Designing an antibody against a fungal carrier domain

The target is the carrier domain of nonribosomal peptide synthetase 13 from Aspergillus fumigatus: PPSTPKEATIRSLYSNVLNLPIDLIGMDDTFLRLGGDSLQAIRLVAAARAAGLILQAKDILSSQSTLAEQSKRAGLIQ

The starting antibody Fv, numbered sequentially along its heavy (H:) and light (L:) chains, is: VH: QVQLQQPGAELVKPGASVKLSCKASGYTSTPTFIHWVKQRPGRGLEWIGRILLEYGIIKYNEKFKSKATLTVDKPSSTAYMQLSSLTSEDSAVYYCARRLLGSDIVLDYWGQGTTLTVSS VL: QAVVTQESALTTSPGETVTLTCRSSTGAITDSQDANWVQEKPDHLFTGLIGGTSNRVPGVPARFSGSLIGDKAALTITGAQTEDEAIYFCALNHNNVFVFGGGTKLTVL

Backbone model:
């Protein structure tokens, strides 16, 4: 379960991009271990930007970078 | 206990298609990727692709994208791989193997393999 | 495109420590490739041993351990046993695509 608004937003974006039910996506999961790939990472970055967040594809494609860690590093845009 | 059941052998003619099955048994609450691996004598192992059994989400090795089609039958917990336009290069042992969603990327349990022989 | 290279064969004796290695043509292996190790015994009996570079699959004996050594992934068998005679495959994850090494045949005499 998310503990911040950024975590909740990113979880929802994961769910949409990966076509996974949101309840299967935890804060300690990584995009790659949930089956994500580089094309989906590009889509995630774009969807995040539309939602006001700046994510780095390099972080998303790390098998060791969790959703929570990505949330901490996420930038905000107006 | 988790088991992946595959037929032992298939004999088919060149140019035909074949549909190989992998039936998962043993309860797990975590969704399961079924991976497909090709083994030819002296050629090692080649990863073909994988499918998330419960949701039908697929990734292919680009090398096999025009050769293999992965599907699932969710009620029977059975994954399928169809191989098309068969040639002698497709003669091999084909394994299914599993990985739990969200886990370390490891193929922990394997089926016994199906030996496919393409012969005229 | 990546080529994963392993020793083709190694020989050890019961009780000895042996290390199998795995190298990638694309550069140093890091934790991000989730190196894993699979054992093949006779009659096509495949079992996963190690995932995430160092995490033993439940039920795998503690004598099997995985690590990164320099640029390579490594499988170490501490106190090899005769039943460990098998072919060991390394696999690397590149963008959720598995690439297998050619396998190492381990002989235990």
């Amino acid at each position: 379960p998310p503990s911040t608004p950024k975590e909740a937003t990113i979880r929802s974006l994961y769910s949409n991009v990966l076509n996974l039910p949101i309840d299967l996506i935890g804060m300690d999961d990584t995009f790659l271990r949930l089956g994500g790939d580089s094309l989906q990472a590009i889509r995630l970055v774009a969807a995040a930007r539309a939602a006001g967040l700046i994510l780095q594809a390099k972080d998303i494609l790390s098998s060791q970078s969790t959703l929570a860690e990505q949330s901490k590093r996420a930038g905000l845009i107006q | 206990q988790v088991q992946l059941q595959q037929p032992g052998a298939e004999l088919v003619k060149p140019g035909a298609s074949v549909k190989l099955s992998c039936k998962a048994s043993g309860y797990t609450s975590t969704p399961t990727f079924i991976h497909w691996v090709k083994q030819r004598p002296g050629r090692g192992l080649e990863w073909i692709g994988r499918i998330l059994l419960e949701y039908g989400i697929i990734k292919y090795n680009e090398k096999f994208k025009s050769k293999a089609t992965l599907t699932v039958d969710k009620p029977s917990s059975t994954a399928y791989m169809q191989l098309s336009s068969l040639t002698s290069e497709d003669s091999a042992v084909y394994y299914c193997a599993r990985r739990l969603l969200g886990s370390d990327i490891v193929l922990d349990y394997w089926g016994q393999g199906t030996t496919l022989t393409v012969s005229s | 495109q990546a080529v994963v290279t392993q020793e083709s064969a190694l020989t050890t004796s019961p009780g000895e420590t042996v290390t199998l290695t795995c190298r990638s043509s694309t550069g140093a292996i890091t934790d991000s490739q989730d190196a894993n190790w699979v054992q093949e015994k006779p009659d096509h009996l495949f079992t996963g041993l190690i995932g995430g570079t160092s995490n033993r699959v439940p039920g795998v004996p503690a004598r099997f351990s995985g690590s990164l050594i320099g640029d390579k992934a490594a499988l170490t068998i501490t106190g090899a046993q005769t039943e460990d005679e098998a072919i060991y495959f390394c696999a690397l994850n590149h963008n959720n695509v598995f690439v297998f090494g050619g396998g190492t045949k381990l002989t235990v005499l």

Every structure and outcome here is a computed prediction, and none comes from an experiment.

We begin with G to E at position H:102, S to L at L:32 and D to Y at L:34. Against the parent, our best design so far, these mutations are predicted to leave a far poorer binder. On the target, whose residues carry no prefix, R33 had a backbone hydrogen bond with H:G102 and a salt bridge with L:D34, while both light-chain residues bonded to S63. The candidate cannot be placed reliably, so we cannot tell which mutation matters.

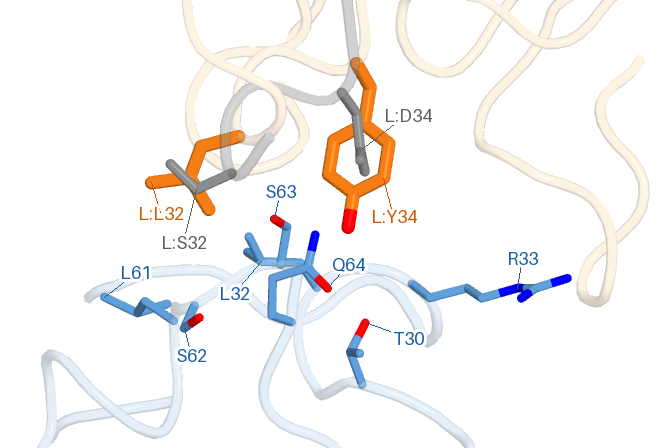
D to Y at L:34 and S to L at L:32 near R33 and S63, with old side chains gray, new ones orange and target residues blue. These views use one predicted model apiece and draw its polar contacts as dashes; the text counts only contacts that most of the models share.

The candidate with R to K at H:99 and S to I at L:32 will presumably bind much more weakly than the parent. H:R99 bonded to the backbone of R33. Lysine keeps the charge but has less reach, and isoleucine puts a greasy branch beside polar S63. Either might hurt, but the docking is too uncertain to say.

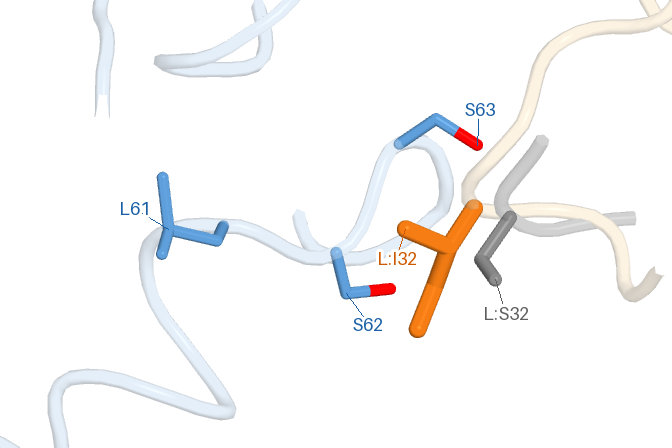
S to I at L:32, near S62 and S63.

Swapped into the parent, P to Q at H:31, S to N at H:103 and D to G at H:104 severely impair predicted binding. The proline rested against L24, a nonpolar contact that may suit glutamine poorly, while the other two only grazed R33. No dependable complex emerges.

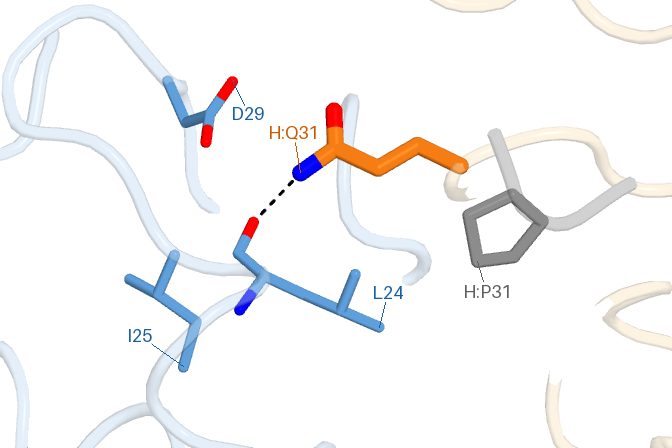
P to Q at H:31, near L24 and I25.

With F to I at H:33, R to H at H:50 and I to L at H:57, the candidate is a far weaker binder in the model. H:F33 brushed R33 through G35, and H:I57 lay against N19 and L20. H:R50 bonded to the backbone of G35, which histidine may be too short to reach, though the new arrangement is unresolved.

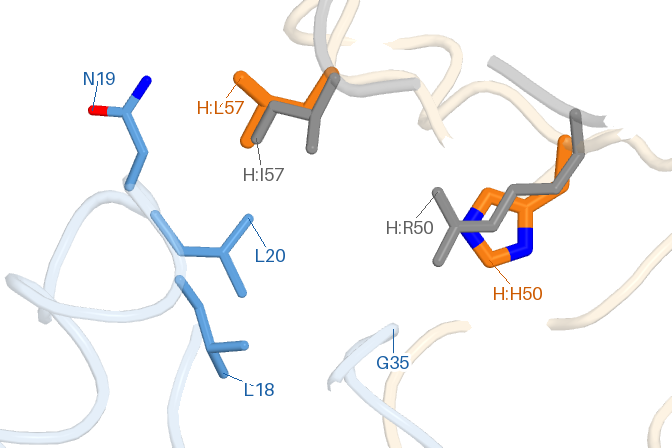
I to L at H:57 and R to H at H:50, near N19, L20 and G35.

For S to G at H:103 and D to E at L:31, the model gives essentially unaltered binding. H:103 still skims R33, but L:31 loses its backbone bonds to S63 and Q64. The bond from L:S32 to S63, the salt bridge from L:D34 and the contact of H:I57 with L20 also go. These losses do not explain the tie, and we keep the parent.

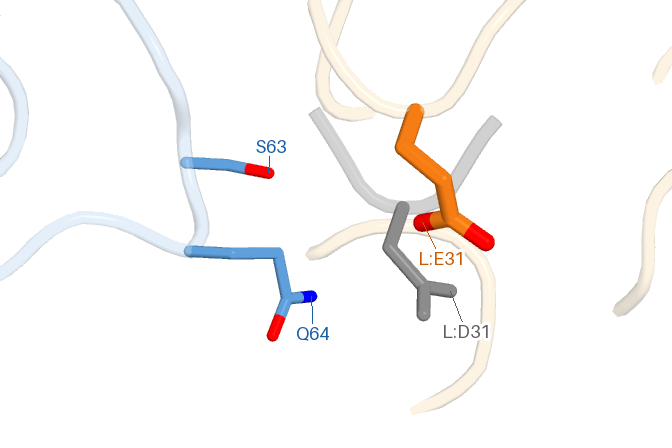
D to E at L:31, beside S63 and Q64.

R to Q at H:99, G to M at H:102 and N to D at L:96 are predicted to leave a much poorer binder, with no trustworthy placement. All three original residues bonded to target backbone, L:N96 at L32 and G36. Aspartate lacks asparagine's hydrogen-bond donor, and methionine may crowd a site that held glycine.

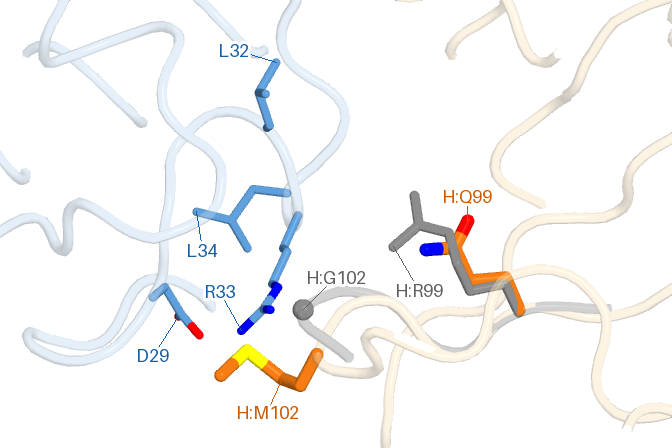
G to M at H:102 and R to Q at H:99, laid onto the parent's pose near R33 and L34.

The candidate with P to L at H:31, R to H at H:50 and K to Y at H:59 will presumably bind far more weakly. Tyrosine cannot replace the salt bridge from H:K59 to D37, and the contacts with L24 and G35 are also at risk. The model settles on no clear binding mode.

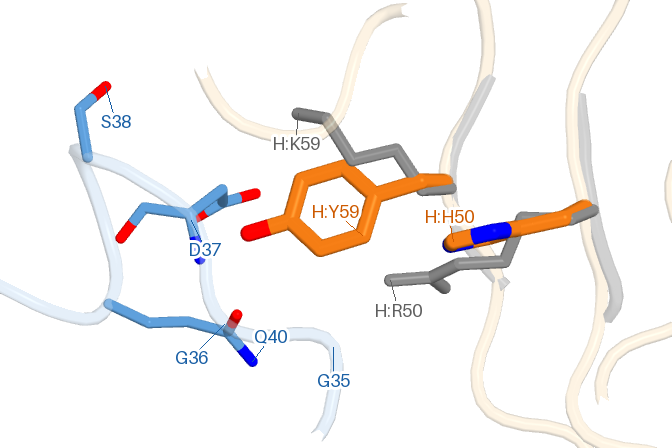
K to Y at H:59 and R to H at H:50, laid onto the parent's pose near G35 and D37.

Introducing S to D at L:32 and H to F at L:94 boosts predicted binding. The serine offered just a backbone bond to S63. Aspartate keeps that, bonds to the backbone of S63 as well, and nestles against S62 with another hydrogen bond. A carboxylate is a good acceptor for this serine loop, which may outweigh losing the contacts of H:I57 with L20 and H:R99 with R33. L:94 has no lasting target contact, but could contribute indirectly. This becomes the parent.

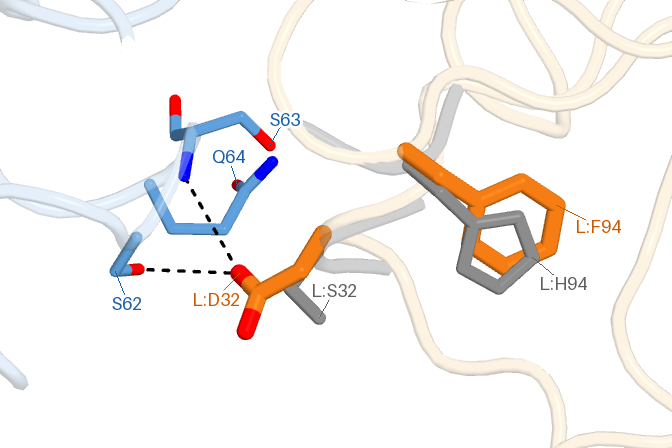
S to D at L:32 and H to F at L:94, with S62, S63 and Q64.

With S to G at H:103, D to I at H:104 and N to D at L:95, we have a stronger binder in the model. L:D95 retains the asparagine's contacts with D37 and hydrogen bonds to S38. H:103 and H:104 now both merely graze R33, yet H:R99 regains its bond there and H:I105 settles against it, while the salt bridge from L:D34 disappears. Perhaps the heavy-chain loop fits better around R33. All three mutations carry forward.

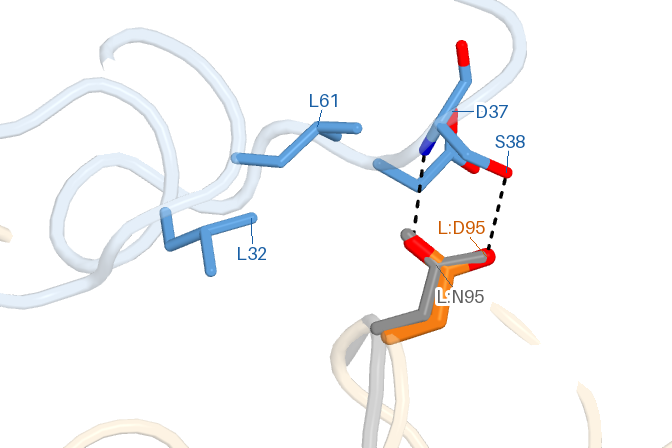
N to D at L:95, beside D37 and S38.

For P to F at H:31 and L to R at H:52, the prediction is badly impaired binding and no credible complex. The old residues met L24 and, lightly, L20. A large ring and a charge may both fit poorly on this leucine patch.

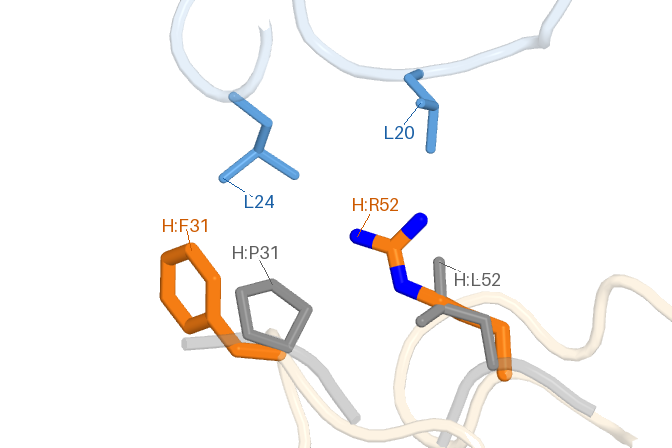
L to R at H:52 and P to F at H:31, near L20 and L24.

Against the parent, I to D at H:104 and D to L at L:34 are predicted to leave a poorer binder. H:D104 gains a salt bridge with R33, but L:34 trades its bond to S63 for contact with target L32. L:D32 shifts from S62 toward S63, and L:D31 no longer leans on Q64. The salt bridge apparently does not compensate.

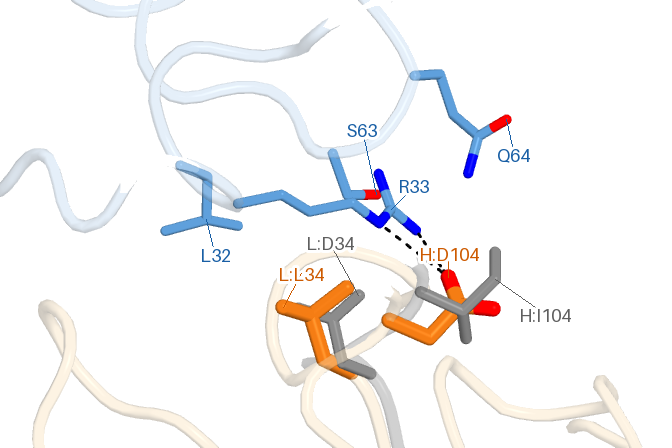
D to L at L:34 and I to D at H:104, with L32, R33 and S63.

The candidate with G to D at H:102 and D to E at L:32 will presumably bind much more weakly. Glutamate still bonds to S62 and S63, but H:102 loses its backbone bond with R33, which H:G103 now engages instead. H:L101 leaves L24, and L:D34 releases S63. I suspect that a side chain at H:102 distorts the loop, though this pair cannot prove it.

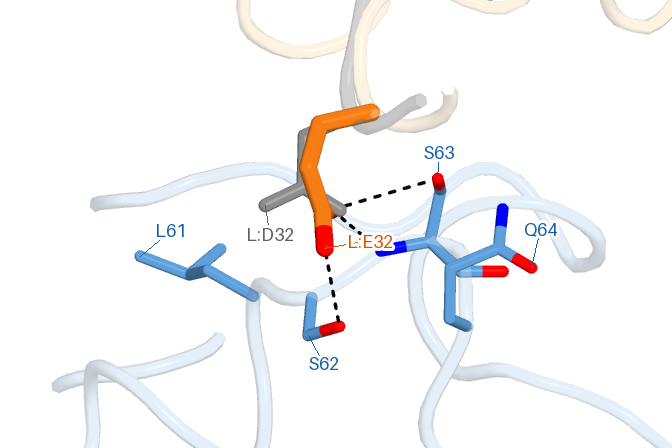
D to E at L:32, beside S62 and S63.

Swapping in D to E at L:31, D to Q at L:34 and V to H at L:97 hardly alters predicted binding. L:E31 moves its backbone bond from Q64 to S63, L:Q34 touches S63 without bonding, and L:97 stays off the target. H:I105 picks up target L32, while H:L101 loses L24 and L:D32 exchanges S62 for another bond to S63. The trades seem to cancel, and the parent stays.

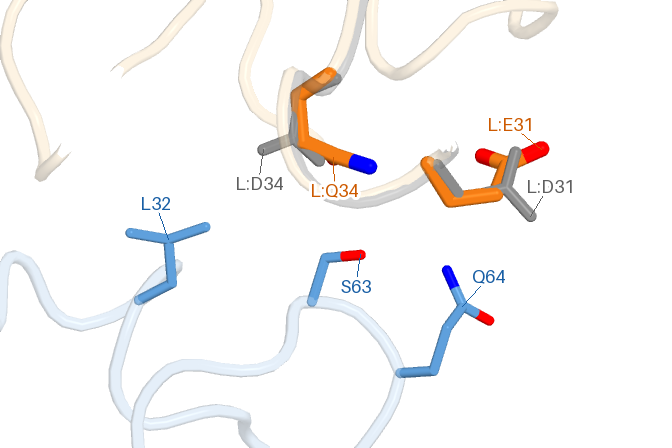
D to E at L:31 and D to Q at L:34, near S63 and Q64.

With I to D at H:104, V to K at H:106 and D to S at L:32, the candidate is a far weaker binder in the model. The salt bridge to R33 returns, but L:32 loses its hydrogen bonds to S62 and S63, and L:D34 loses S63 too. That loosened grip is a plausible cause, although H:K106 could act without touching the target.

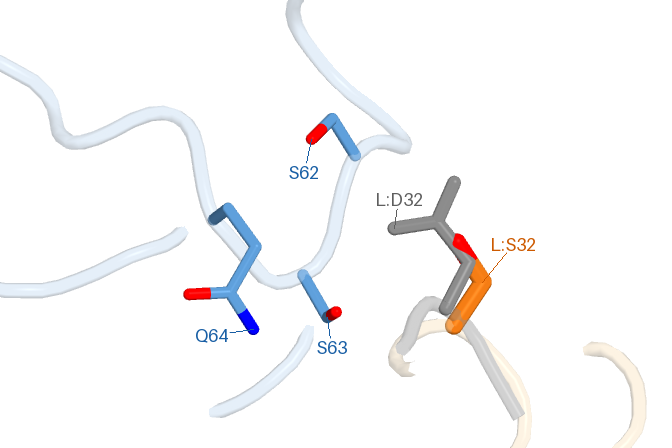
D to S at L:32, near S62 and S63.

For T to I at H:32, L to R at H:100 and D to E at L:31, the model gives improved binding. Neither heavy-chain position contacts the target consistently, and L:E31 holds Q64 just as aspartate did. The contacts do not explain the gain, and all three mutations enter the parent.

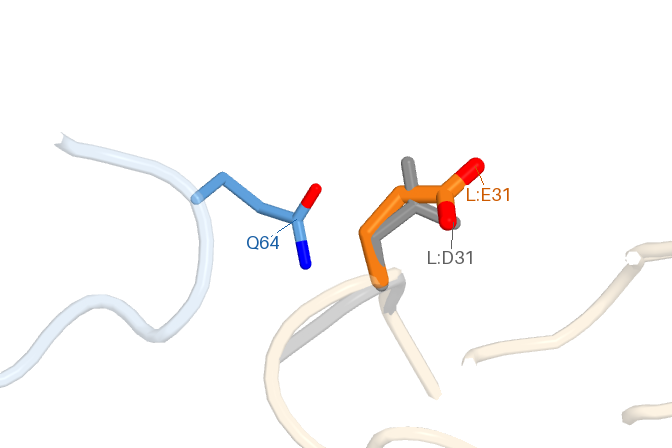
D to E at L:31, beside Q64.

N to L at L:93 and F to W at L:98 are predicted to leave a poorer binder. Neither position holds the target directly, yet H:F33 slips off G35 and L:N96 loses its bond to target L32. These residues may support the loops that make contact.

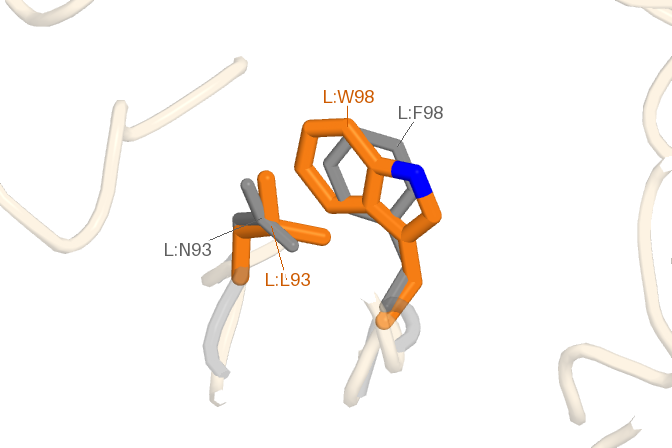
N to L at L:93 and F to W at L:98, with no target residue close enough to draw.

The candidate with D to Q at L:34 and A to T at L:35 will presumably bind on par with the parent. As before, glutamine touches S63 without bonding, H:I105 gains target L32, and L:D32 swaps S62 for S63. L:E31 loses its bond to Q64, and L:35 makes no stable contact. We keep the parent.

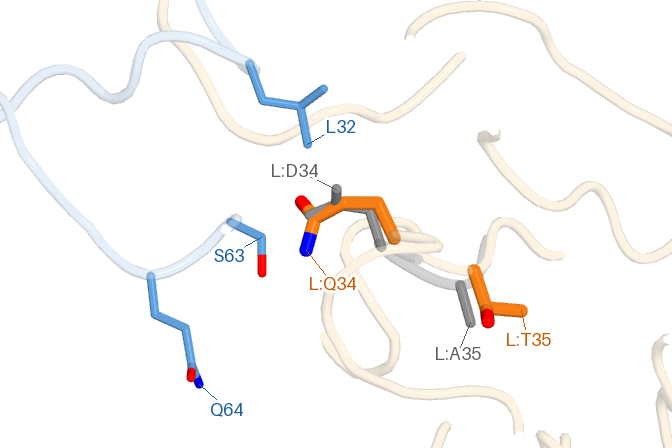
D to Q at L:34 and A to T at L:35, with L32, S63 and Q64.

Swapped into the parent, I to S at H:105, D to N at L:32 and N to L at L:96 sharply impair predicted binding. Serine offers R33 less surface, asparagine removes the charge beside S62, and leucine's side chain cannot bond to the backbone of target L32 or G36. With the complex undetermined, the blame cannot be divided.

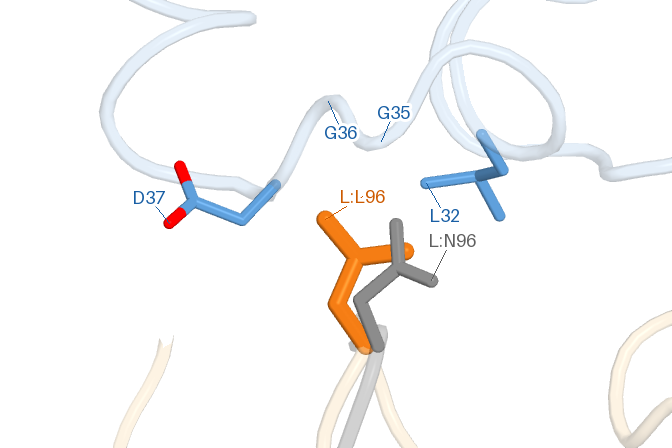
N to L at L:96, laid onto the parent's pose near L32, G35 and G36.

That parent is our best design overall, predicted to bind far better than the start through a confidently modelled interface: VH: QVQLQQPGAELVKPGASVKLSCKASGYTSTPIFIHWVKQRPGRGLEWIGRILLEYGIIKYNEKFKSKATLTVDKPSSTAYMQLSSLTSEDSAVYYCARRRLGGIIVLDYWGQGTTLTVSS VL: QAVVTQESALTTSPGETVTLTCRSSTGAITEDQDANWVQEKPDHLFTGLIGGTSNRVPGVPARFSGSLIGDKAALTITGAQTEDEAIYFCALNFDNVFVFGGGTKLTVL

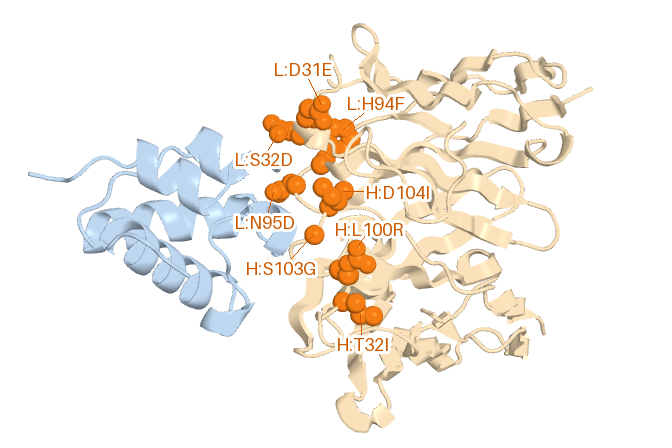
The final complex, with the target pale blue, the binder pale orange and side chains that differ from the start as orange spheres.

So what does this target want? The predictions favor hydrogen bonds to its backbone from L32 to G36, supplied by H:R50, H:R99, L:N96 and the main chain of H:G102. They favor nonpolar or aromatic cover for the patch around L20, P21 and L24, from H:P31, H:Y55 and H:L101, with H:I105 against R33. D37 pairs with the positive H:K59, and S38 with the polar L:D95. The loop from S62 to Q64 suits the acidic L:E31, L:D32 and L:D34, although glutamine seems tolerated at L:34.

The predictions argue against replacing H:P31, H:G102 or the backbone-bonding side chains, against greasy residues at L:32, and against chasing a salt bridge from H:104 at the expense of the serine loop. Positions away from the target, such as L:93 and L:98, also deserve care. Since every candidate combines mutations, each of these preferences remains an inference.